# Fitting a nanobody to the helical face of an FCD domain-containing protein

A helical surface that mixes leucines and alanines with glutamates and histidines poses a double problem: a binder must cover the nonpolar side chains while leaving the polar ones either in water or paired with a partner. The target here, an FCD domain-containing protein from Hyphomicrobiales, presents such a surface.

Target sequence: MQLRHLREAERHVAEGERHIADQEERIAVMDRAGHETQLALELLATYQTALASHIAHRDLIIYEISRRS

Starting nanobody (VHH): EVQLQESGGGLVQAGGSLRLSCAASGSIFNFLLLGWYRQAPGKQREVVAVITGGGKLLYVDSVKGRFTISRDNAKNTVYLQMNSLKPEDTAVYYCNVERMDFPFSSEWGKGTLVTVSS

The two are predicted to dock like this:
């Protein structure tokens, strides 16, 4: 059970990381085109906060596994 | 999966107003970001106005004071009130919801065209 939860948590972290990378690329394209990027940067910050929650969840699962072994 | 459908676009003269609606096929109250993007011909899609999951309203500077985003949770609908429209607001407007509900997801409507004539 806990190893299955760990694998799912790791997948969710990876998906969040990919989403952030996509947003960073979109911001870079906007910046090169001379568009304002301030709102897009606020969205990036929102994504980073959400990813931090997924990372904390994964780390708790890792801690619980190590405590039982 | 939530399906999104925009309506309310059309042709309007500069200085005019339009109200866009985005109806969702299911609940949209549990979201990371909910709002409106637009894509003008030959340009990249850009964020216009969003509501965060915490209720903060964010607008791109070019629409501040002219556009207002709102929602009606009972109708699963988000709105964009567009006042004092300018020709540079001409674009296809898209509704979007993003969630962090395992897995991360992003849903888009098909878009509604807004044309502002000078």
């Amino acid at each position: 059970m806990q190893l299955r939860h760990l694998r799912e948590a790791e997948r969710h972290v990876a998906e969040g990381e990919r989403h952030i990378a996509d947003q960073e690329e979109r911001i870079a394209v906007m910046d090169r085109a001379g568009h304002e990027t301030q709102l897009a940067l606020e969205l990036l910050a929102t994504y980073q906060t959400a990813l931090a929650s997924h990372i904390a969840h994964r780390d708790l699962i890792i801690y619980e596994i190590s405590r039982r072994s | 999966e939530v399906q999104l459908q925009e309506s309310g676009g059309g042709l309007v003269q500069a200085g005019g107003s339009l109200r866009l609606s985005c109806a969702a096929s299911g609940s949209i109250f549990n979201f990371l970001l909910l709002g409106w993007y637009r894509q003008a011909p030959g340009k990249q899609r850009e964020v216009v106005a969003v509501i965060t999951g915490g209720g903060k309203l964010l607008y791109v500077d070019s629409v501040k004071g002219r556009f207002t985003i709102s929602r009606d949770n009972a109708k699963n609908t988000v709105y964009l009130q567009m006042n004092s429209l300018k020709p540079e607001d001409t674009a296809v407007y898209y509704c979007n919801v993003e969630r962090m509900d395992f897995p991360f997801s992003s849903e888009w409507g098909k878009g509604t065209l807004v044309t502002v004539s000078s």

Residues are numbered sequentially along each chain, not by an antibody convention. All structures and changes in binding are computed predictions, with none measured in the laboratory. Each trial modifies the current lead, the best design so far, and is compared with it.

## 1. L58M

The replacement L58M alters a CDR2 leucine that rests against target Leu39 and Glu42. The predicted outcome for binding is an improvement, and the variant becomes the current lead. Methionine keeps both partners, while binder Val50 gains target Leu43 and binder Met100 stops packing against target His54. The more flexible chain may let its neighbours settle differently.

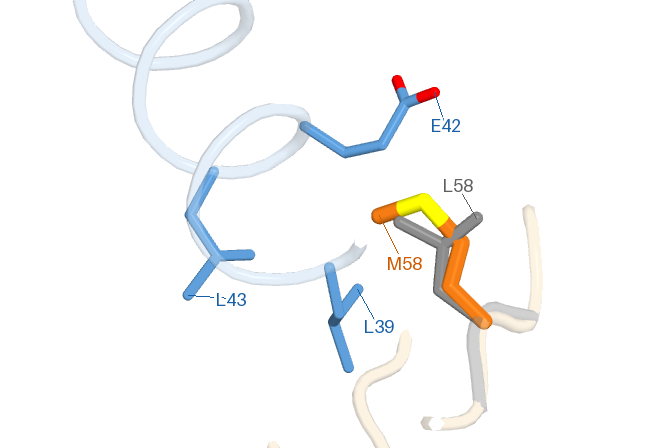
L58M beside target Leu39, Glu42 and Leu43, with the old side chain gray, the new one orange and target residues blue. Here and below, any dashes link polar atoms that lie close in one sampled model; the text counts only contacts that most of the models share.

## 2. V50L, F102E and F104L

Binder Val50 touches target Leu43, Phe102 touches His12 and His54, and Phe104 meets Glu15 and His19. With V50L, F102E and F104L together, predicted binding suffers greatly. The variant cannot be placed reliably on the target. Losing two aromatic rings is a plausible cause, but no replacement is isolated.

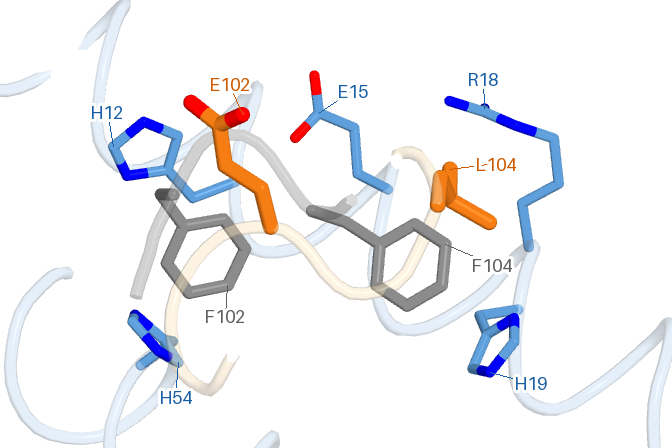
F104L and F102E, overlaid on the earlier pose, with target His12, Glu15, His19 and His54.

## 3. F104G

F104G removes the CDR3 ring that lies against target His19, at a residue whose backbone hydrogen-bonds to Glu15. The variant's predicted affinity decreases. The binder takes a different pose, with the glycine backbone bonding to target His12, Ser53 and His54. These bonds apparently fail to offset the lost packing or added flexibility.

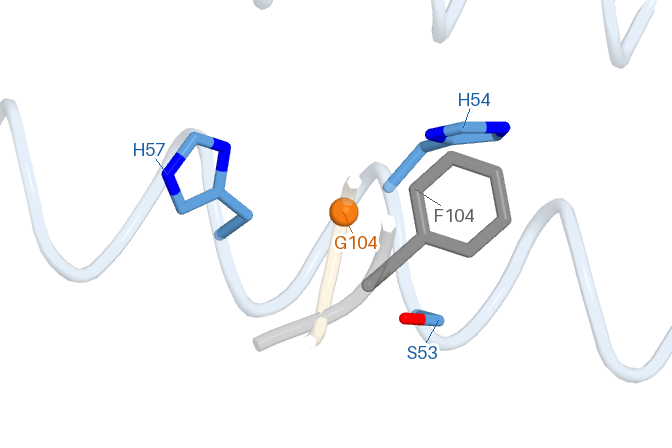
F104G, with the old binder overlaid on the new pose, near target Ser53, His54 and His57.

## 4. L32V, F102Y and F104Y

L32V shortens a CDR1 side chain touching target Thr46, Tyr47 and Ala50, while F102Y and F104Y add hydroxyls to the rings against target His12, His54 and His19. The expected result is a steep decline in binding. No dependable complex emerges. Lost packing or buried hydroxyls could each be responsible.

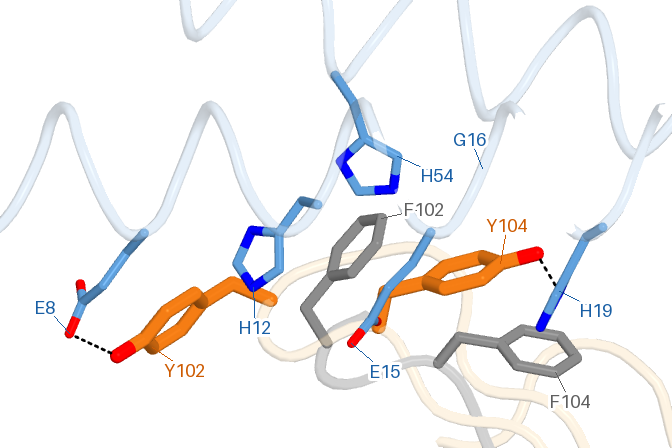
F104Y and F102Y among target His12, Glu15, Gly16, His19 and His54.

## 5. T52F, M58N and M100Q

Binder Thr52 has no steady partner, Met58 touches target Leu39 and Glu42, and Met100 meets target Tyr47, Ala50 and His54. With T52F, M58N and M100Q, modelled binding improves, and all three are carried forward.

Phe52 spreads across target Leu39, Glu42, Leu43 and Thr46. Asn58 keeps Leu39 and hydrogen-bonds to Glu42, while Gln100 only grazes His54. Binder Gln44, Val47 and Val50 gain contacts with target Arg26, Ala40 and Leu39 respectively, although binder Leu33 loses Thr46. Both the ring and the new hydrogen bonds may contribute, but their effects cannot be separated.

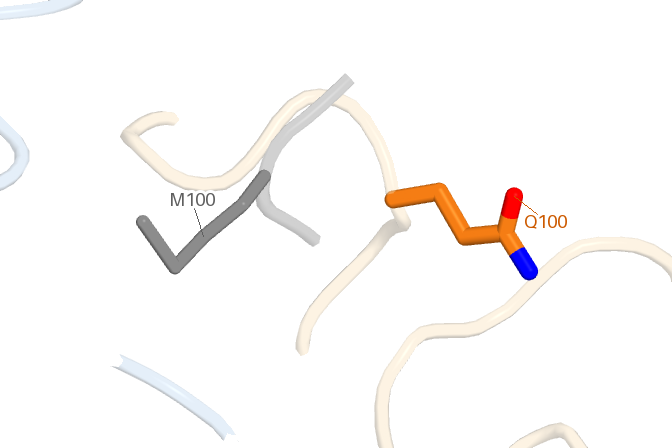
M100Q, with the old binder overlaid on the new pose and no target residue near enough to draw.

## 6. P103A

P103A replaces a CDR3 proline that brushes target Glu15, Gly16 and His54. Predicted affinity is roughly maintained, and the current lead stays. Alanine still brushes Glu15, and binder Asp101 gains target His12, while a bond to target Arg26 and some packing against His19 disappear. These changes may cancel.

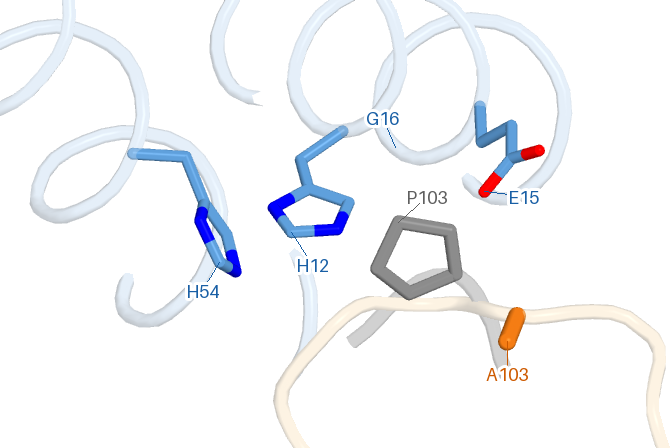
P103A with target His12, Glu15, Gly16 and His54.

## 7. E98N

E98N shortens and neutralises a CDR3 glutamate that lies against target His19 and Tyr47 and hydrogen-bonds to both. The computed outcome is a large decline in binding. The binder no longer has a trustworthy placement. Asparagine probably lacks the reach or charge to serve both partners.

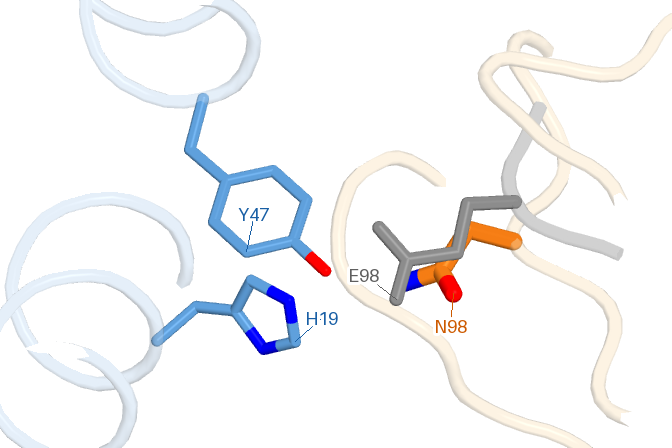
E98N beside target His19 and Tyr47.

## 8. F52M

Binder Phe52 covers target Leu39, Glu42, Leu43 and Thr46. With F52M, predicted binding suffers. Methionine retains only Thr46, and contacts elsewhere with target Arg26, Leu39 and His19 are lost, although one with Gly16 appears. A narrow chain seems unable to cover this patch as a broad ring does.

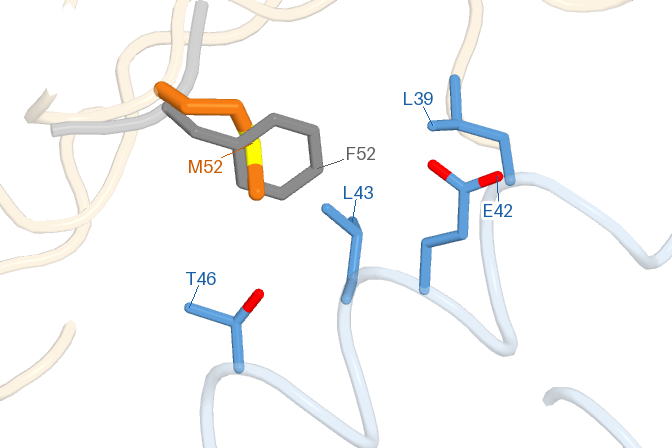
F52M with target Leu39, Glu42, Leu43 and Thr46.

## 9. L34I, D101E and P103A

L34I alters a residue with no steady target contact, D101E one that grazes target His54, and P103A the proline near Glu15, Gly16 and His54. The variant's predicted affinity increases, making it the current lead. Ile34 remains without a partner, Glu101 rests against target His12, and Ala103 brushes Glu15. Binder Glu98 loses its packing against target His19. Since P103A alone is neutral, the gain probably involves at least one of the other replacements.

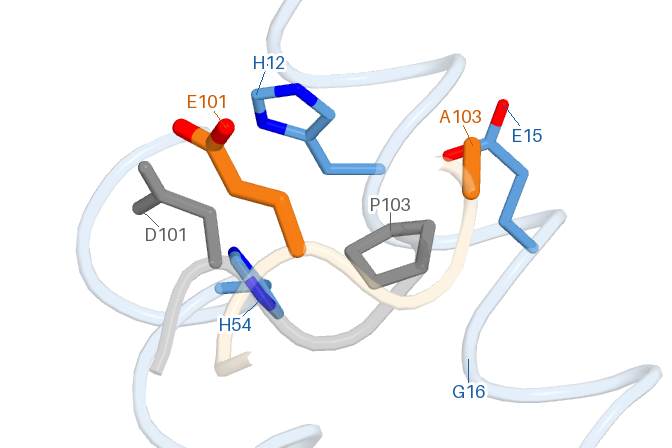
P103A and D101E near target His12, Glu15, Gly16 and His54.

## 10. G54D

G54D adds an acid at a CDR2 position with no lasting target contact. The predicted outcome for binding is essentially no change, and the replacement is not kept. Aspartate also finds no partner and presumably remains in water.

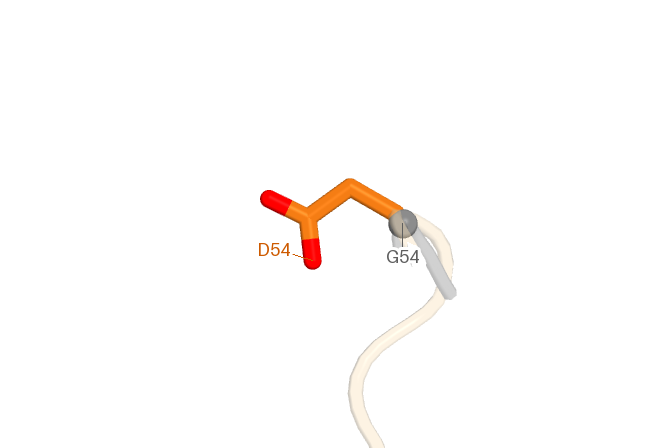
G54D, with no target residue close enough to draw.

## 11. L33F

Binder Leu33, in CDR1, sits against target Leu43 and Tyr47. With L33F, modelled binding suffers. The ring adds target Thr46, and binder Phe102 gains Glu15 and His54, but binder Phe52 loses Thr46 and the framework loses contacts with target Arg26 and Met30. The extra bulk appears to displace useful interactions.

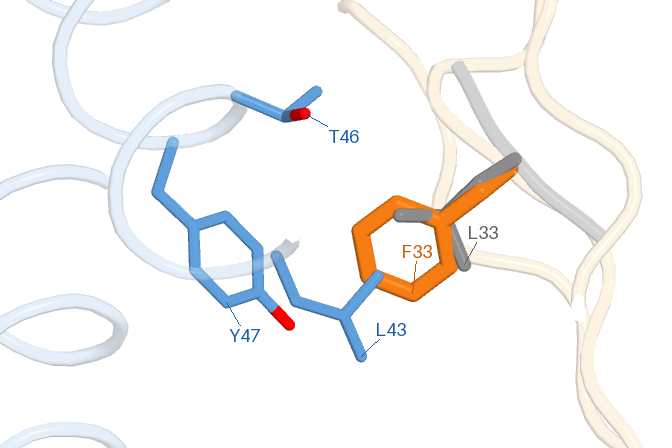
L33F beside target Leu43, Thr46 and Tyr47.

## 12. L33K, E101Q and F102L

L33K alters the same leucine, E101Q the residue against target His12, and F102L a ring that now meets target Gly16, His19, Tyr47 and Ala50. Predicted affinity decreases sharply. No convincing bound arrangement is found. Burying lysine's charge is a possible cause, as is losing the ring or the acid.

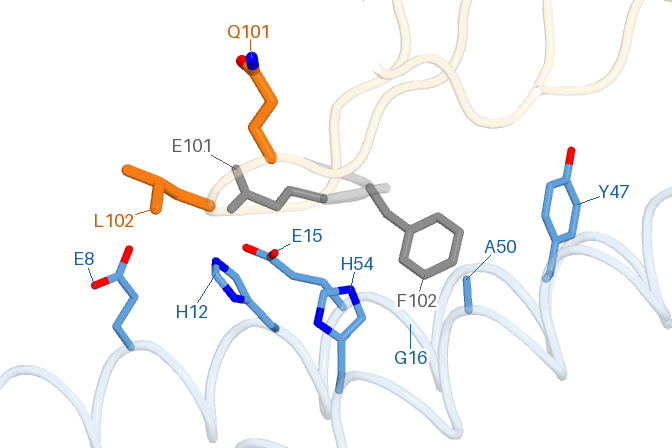
F102L and E101Q, overlaid on the earlier pose, with target His12, Gly16, Tyr47 and Ala50.

## 13. L32P, F52Y and Y59D

L32P changes the leucine on target Thr46, Tyr47 and Ala50, F52Y the ring on Glu42, Leu43 and Thr46, and Y59D a tyrosine grazing Leu39. The expected outcome is a severe decline in binding. The pose is too uncertain to interpret. Proline may distort CDR1, but either added polar group could also be costly.

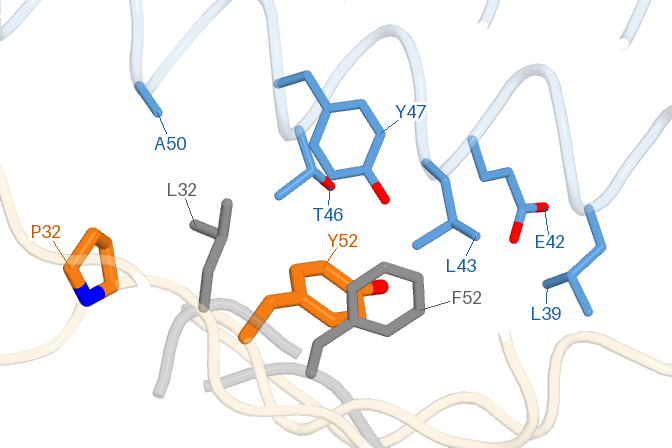
F52Y and L32P with target Leu39, Glu42, Leu43, Thr46, Tyr47 and Ala50.

## 14. R99F

Binder Arg99, in CDR3, makes no steady contact with the target. With R99F, predicted binding improves, and the replacement joins the current lead. Phenylalanine has no steady partner either, so the contacts do not explain the gain.

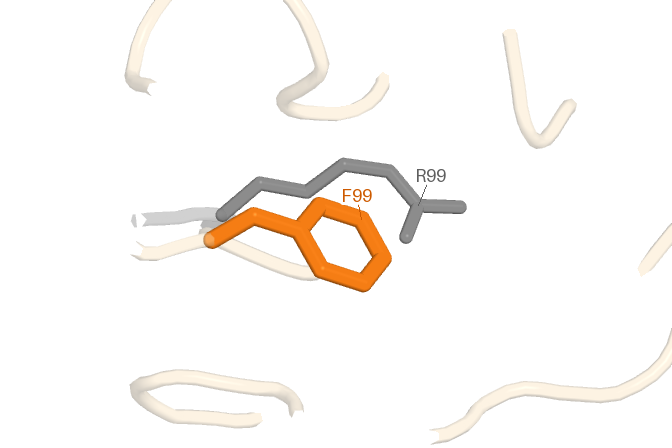
R99F, with no target residue within drawing distance.

## 15. N58I, Q100A and E101Q

N58I removes the amide bonded to target Glu42, Q100A removes one now bonded to the backbone of target Ala50, and E101Q neutralises the acid against His12. Computed affinity decreases greatly. No reliable pose remains. The lost hydrogen bonds are a reasonable explanation, though the blame cannot be apportioned.

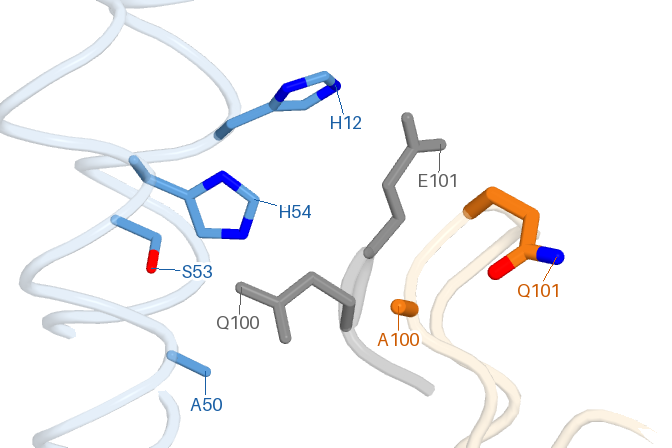
Q100A and E101Q, overlaid on the earlier pose, with target His12, Ala50, Ser53 and His54.

## 16. V50Y

V50Y enlarges a CDR2 valine nestled against target Leu39 and Leu43. The predicted outcome for binding is a large decline. The complex cannot be modelled with confidence, probably because a large ring with a polar tip does not fit this nonpolar space.

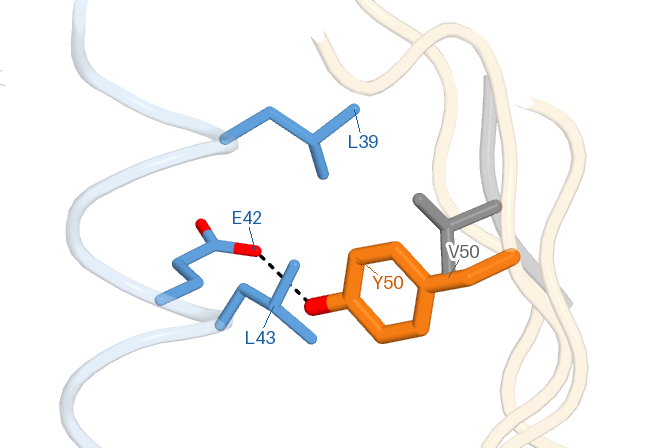
V50Y beside target Leu39, Glu42 and Leu43.

## 17. F52E

Binder Phe52 lies over target Glu42, Leu43 and Thr46. With F52E, predicted binding suffers. Glutamate holds no steady contact, and the salt bridge from binder Lys56 to target Glu42 disappears. As with methionine, the ring's coverage is lost, here probably compounded by repulsion from Glu42.

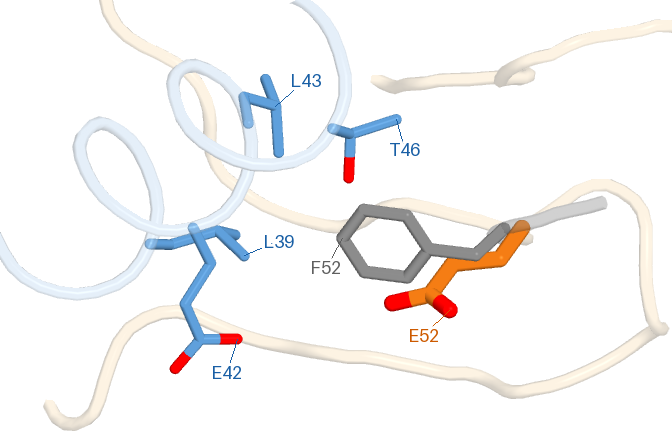
F52E with target Leu39, Glu42, Leu43 and Thr46.

## 18. Q100M

Q100M restores the starting residue where glutamine touches target Ala50 and bonds to its backbone. Predicted affinity is about maintained, and the current lead keeps glutamine. Methionine loses that bond but preserves the packing and the bond from its own backbone to target His54. The side-chain hydrogen bond thus seems dispensable when a similarly sized residue fills the space.

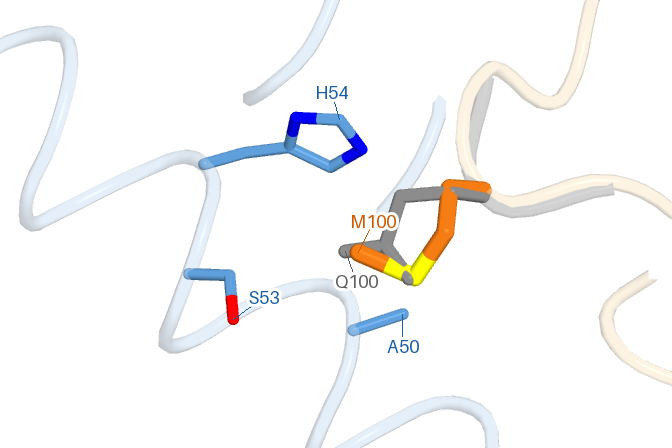
Q100M near target Ala50, Ser53 and His54.

## 19. Y59D

Y59D, now alone, replaces the CDR2 tyrosine that skims target Leu39. The computed outcome is a steep decline in binding. Aspartate still skims Leu39, but binder Leu32 loses target Tyr47 and Ala50, and binder Glu46 loses target Met30. These distant losses suggest that the tyrosine supports the binder's shape or orientation. This replacement might also suffice to explain trial 13.

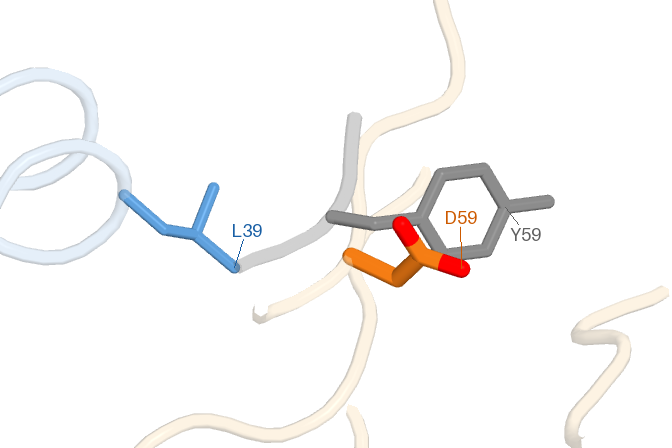
Y59D beside target Leu39.

## What the target asks of a binder

The best design overall comes from trial 14 and is predicted to bind far better than the start. Relative to that start, it carries L34I, T52F, L58N, R99F, M100Q, D101E and P103A.

Final sequence: EVQLQESGGGLVQAGGSLRLSCAASGSIFNFLLIGWYRQAPGKQREVVAVIFGGGKLNYVDSVKGRFTISRDNAKNTVYLQMNSLKPEDTAVYYCNVEFQEFAFSSEWGKGTLVTVSS

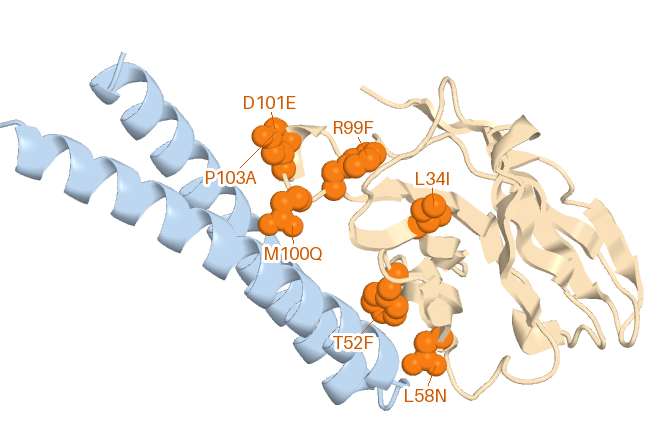
The final complex, with the target pale blue, the binder pale orange and side chains that differ from the start as orange spheres.

The predictions favor closely fitted nonpolar cover over target Leu39, Leu43, Thr46 and Tyr47. On the binder, this means phenylalanine at 52, a compact valine at 50 and leucine at 33, supported by Leu32 and Val47. Binder Phe102 extends the cover towards target Gly16 and His19, although it is never tested alone.

Among polar contacts, the evidence is strongest for a glutamate at binder position 98, bridging target His19 and Tyr47. Binder Lys56 and Asn58 pair with target Glu42, and framework Gln44, Glu46 and Ser62 hydrogen-bond to target Arg26, His35 and Glu36. Binder position 100 accepts glutamine or methionine. The predictions also favor binder Tyr59 and Phe99, despite their having little or no direct contact.

The changes they disfavor are extra bulk at binder positions 33 and 50, a narrow or acidic side chain at 52, aspartate at 59, a shorter neutral residue at 98 and, at least in an early lead, glycine at 104.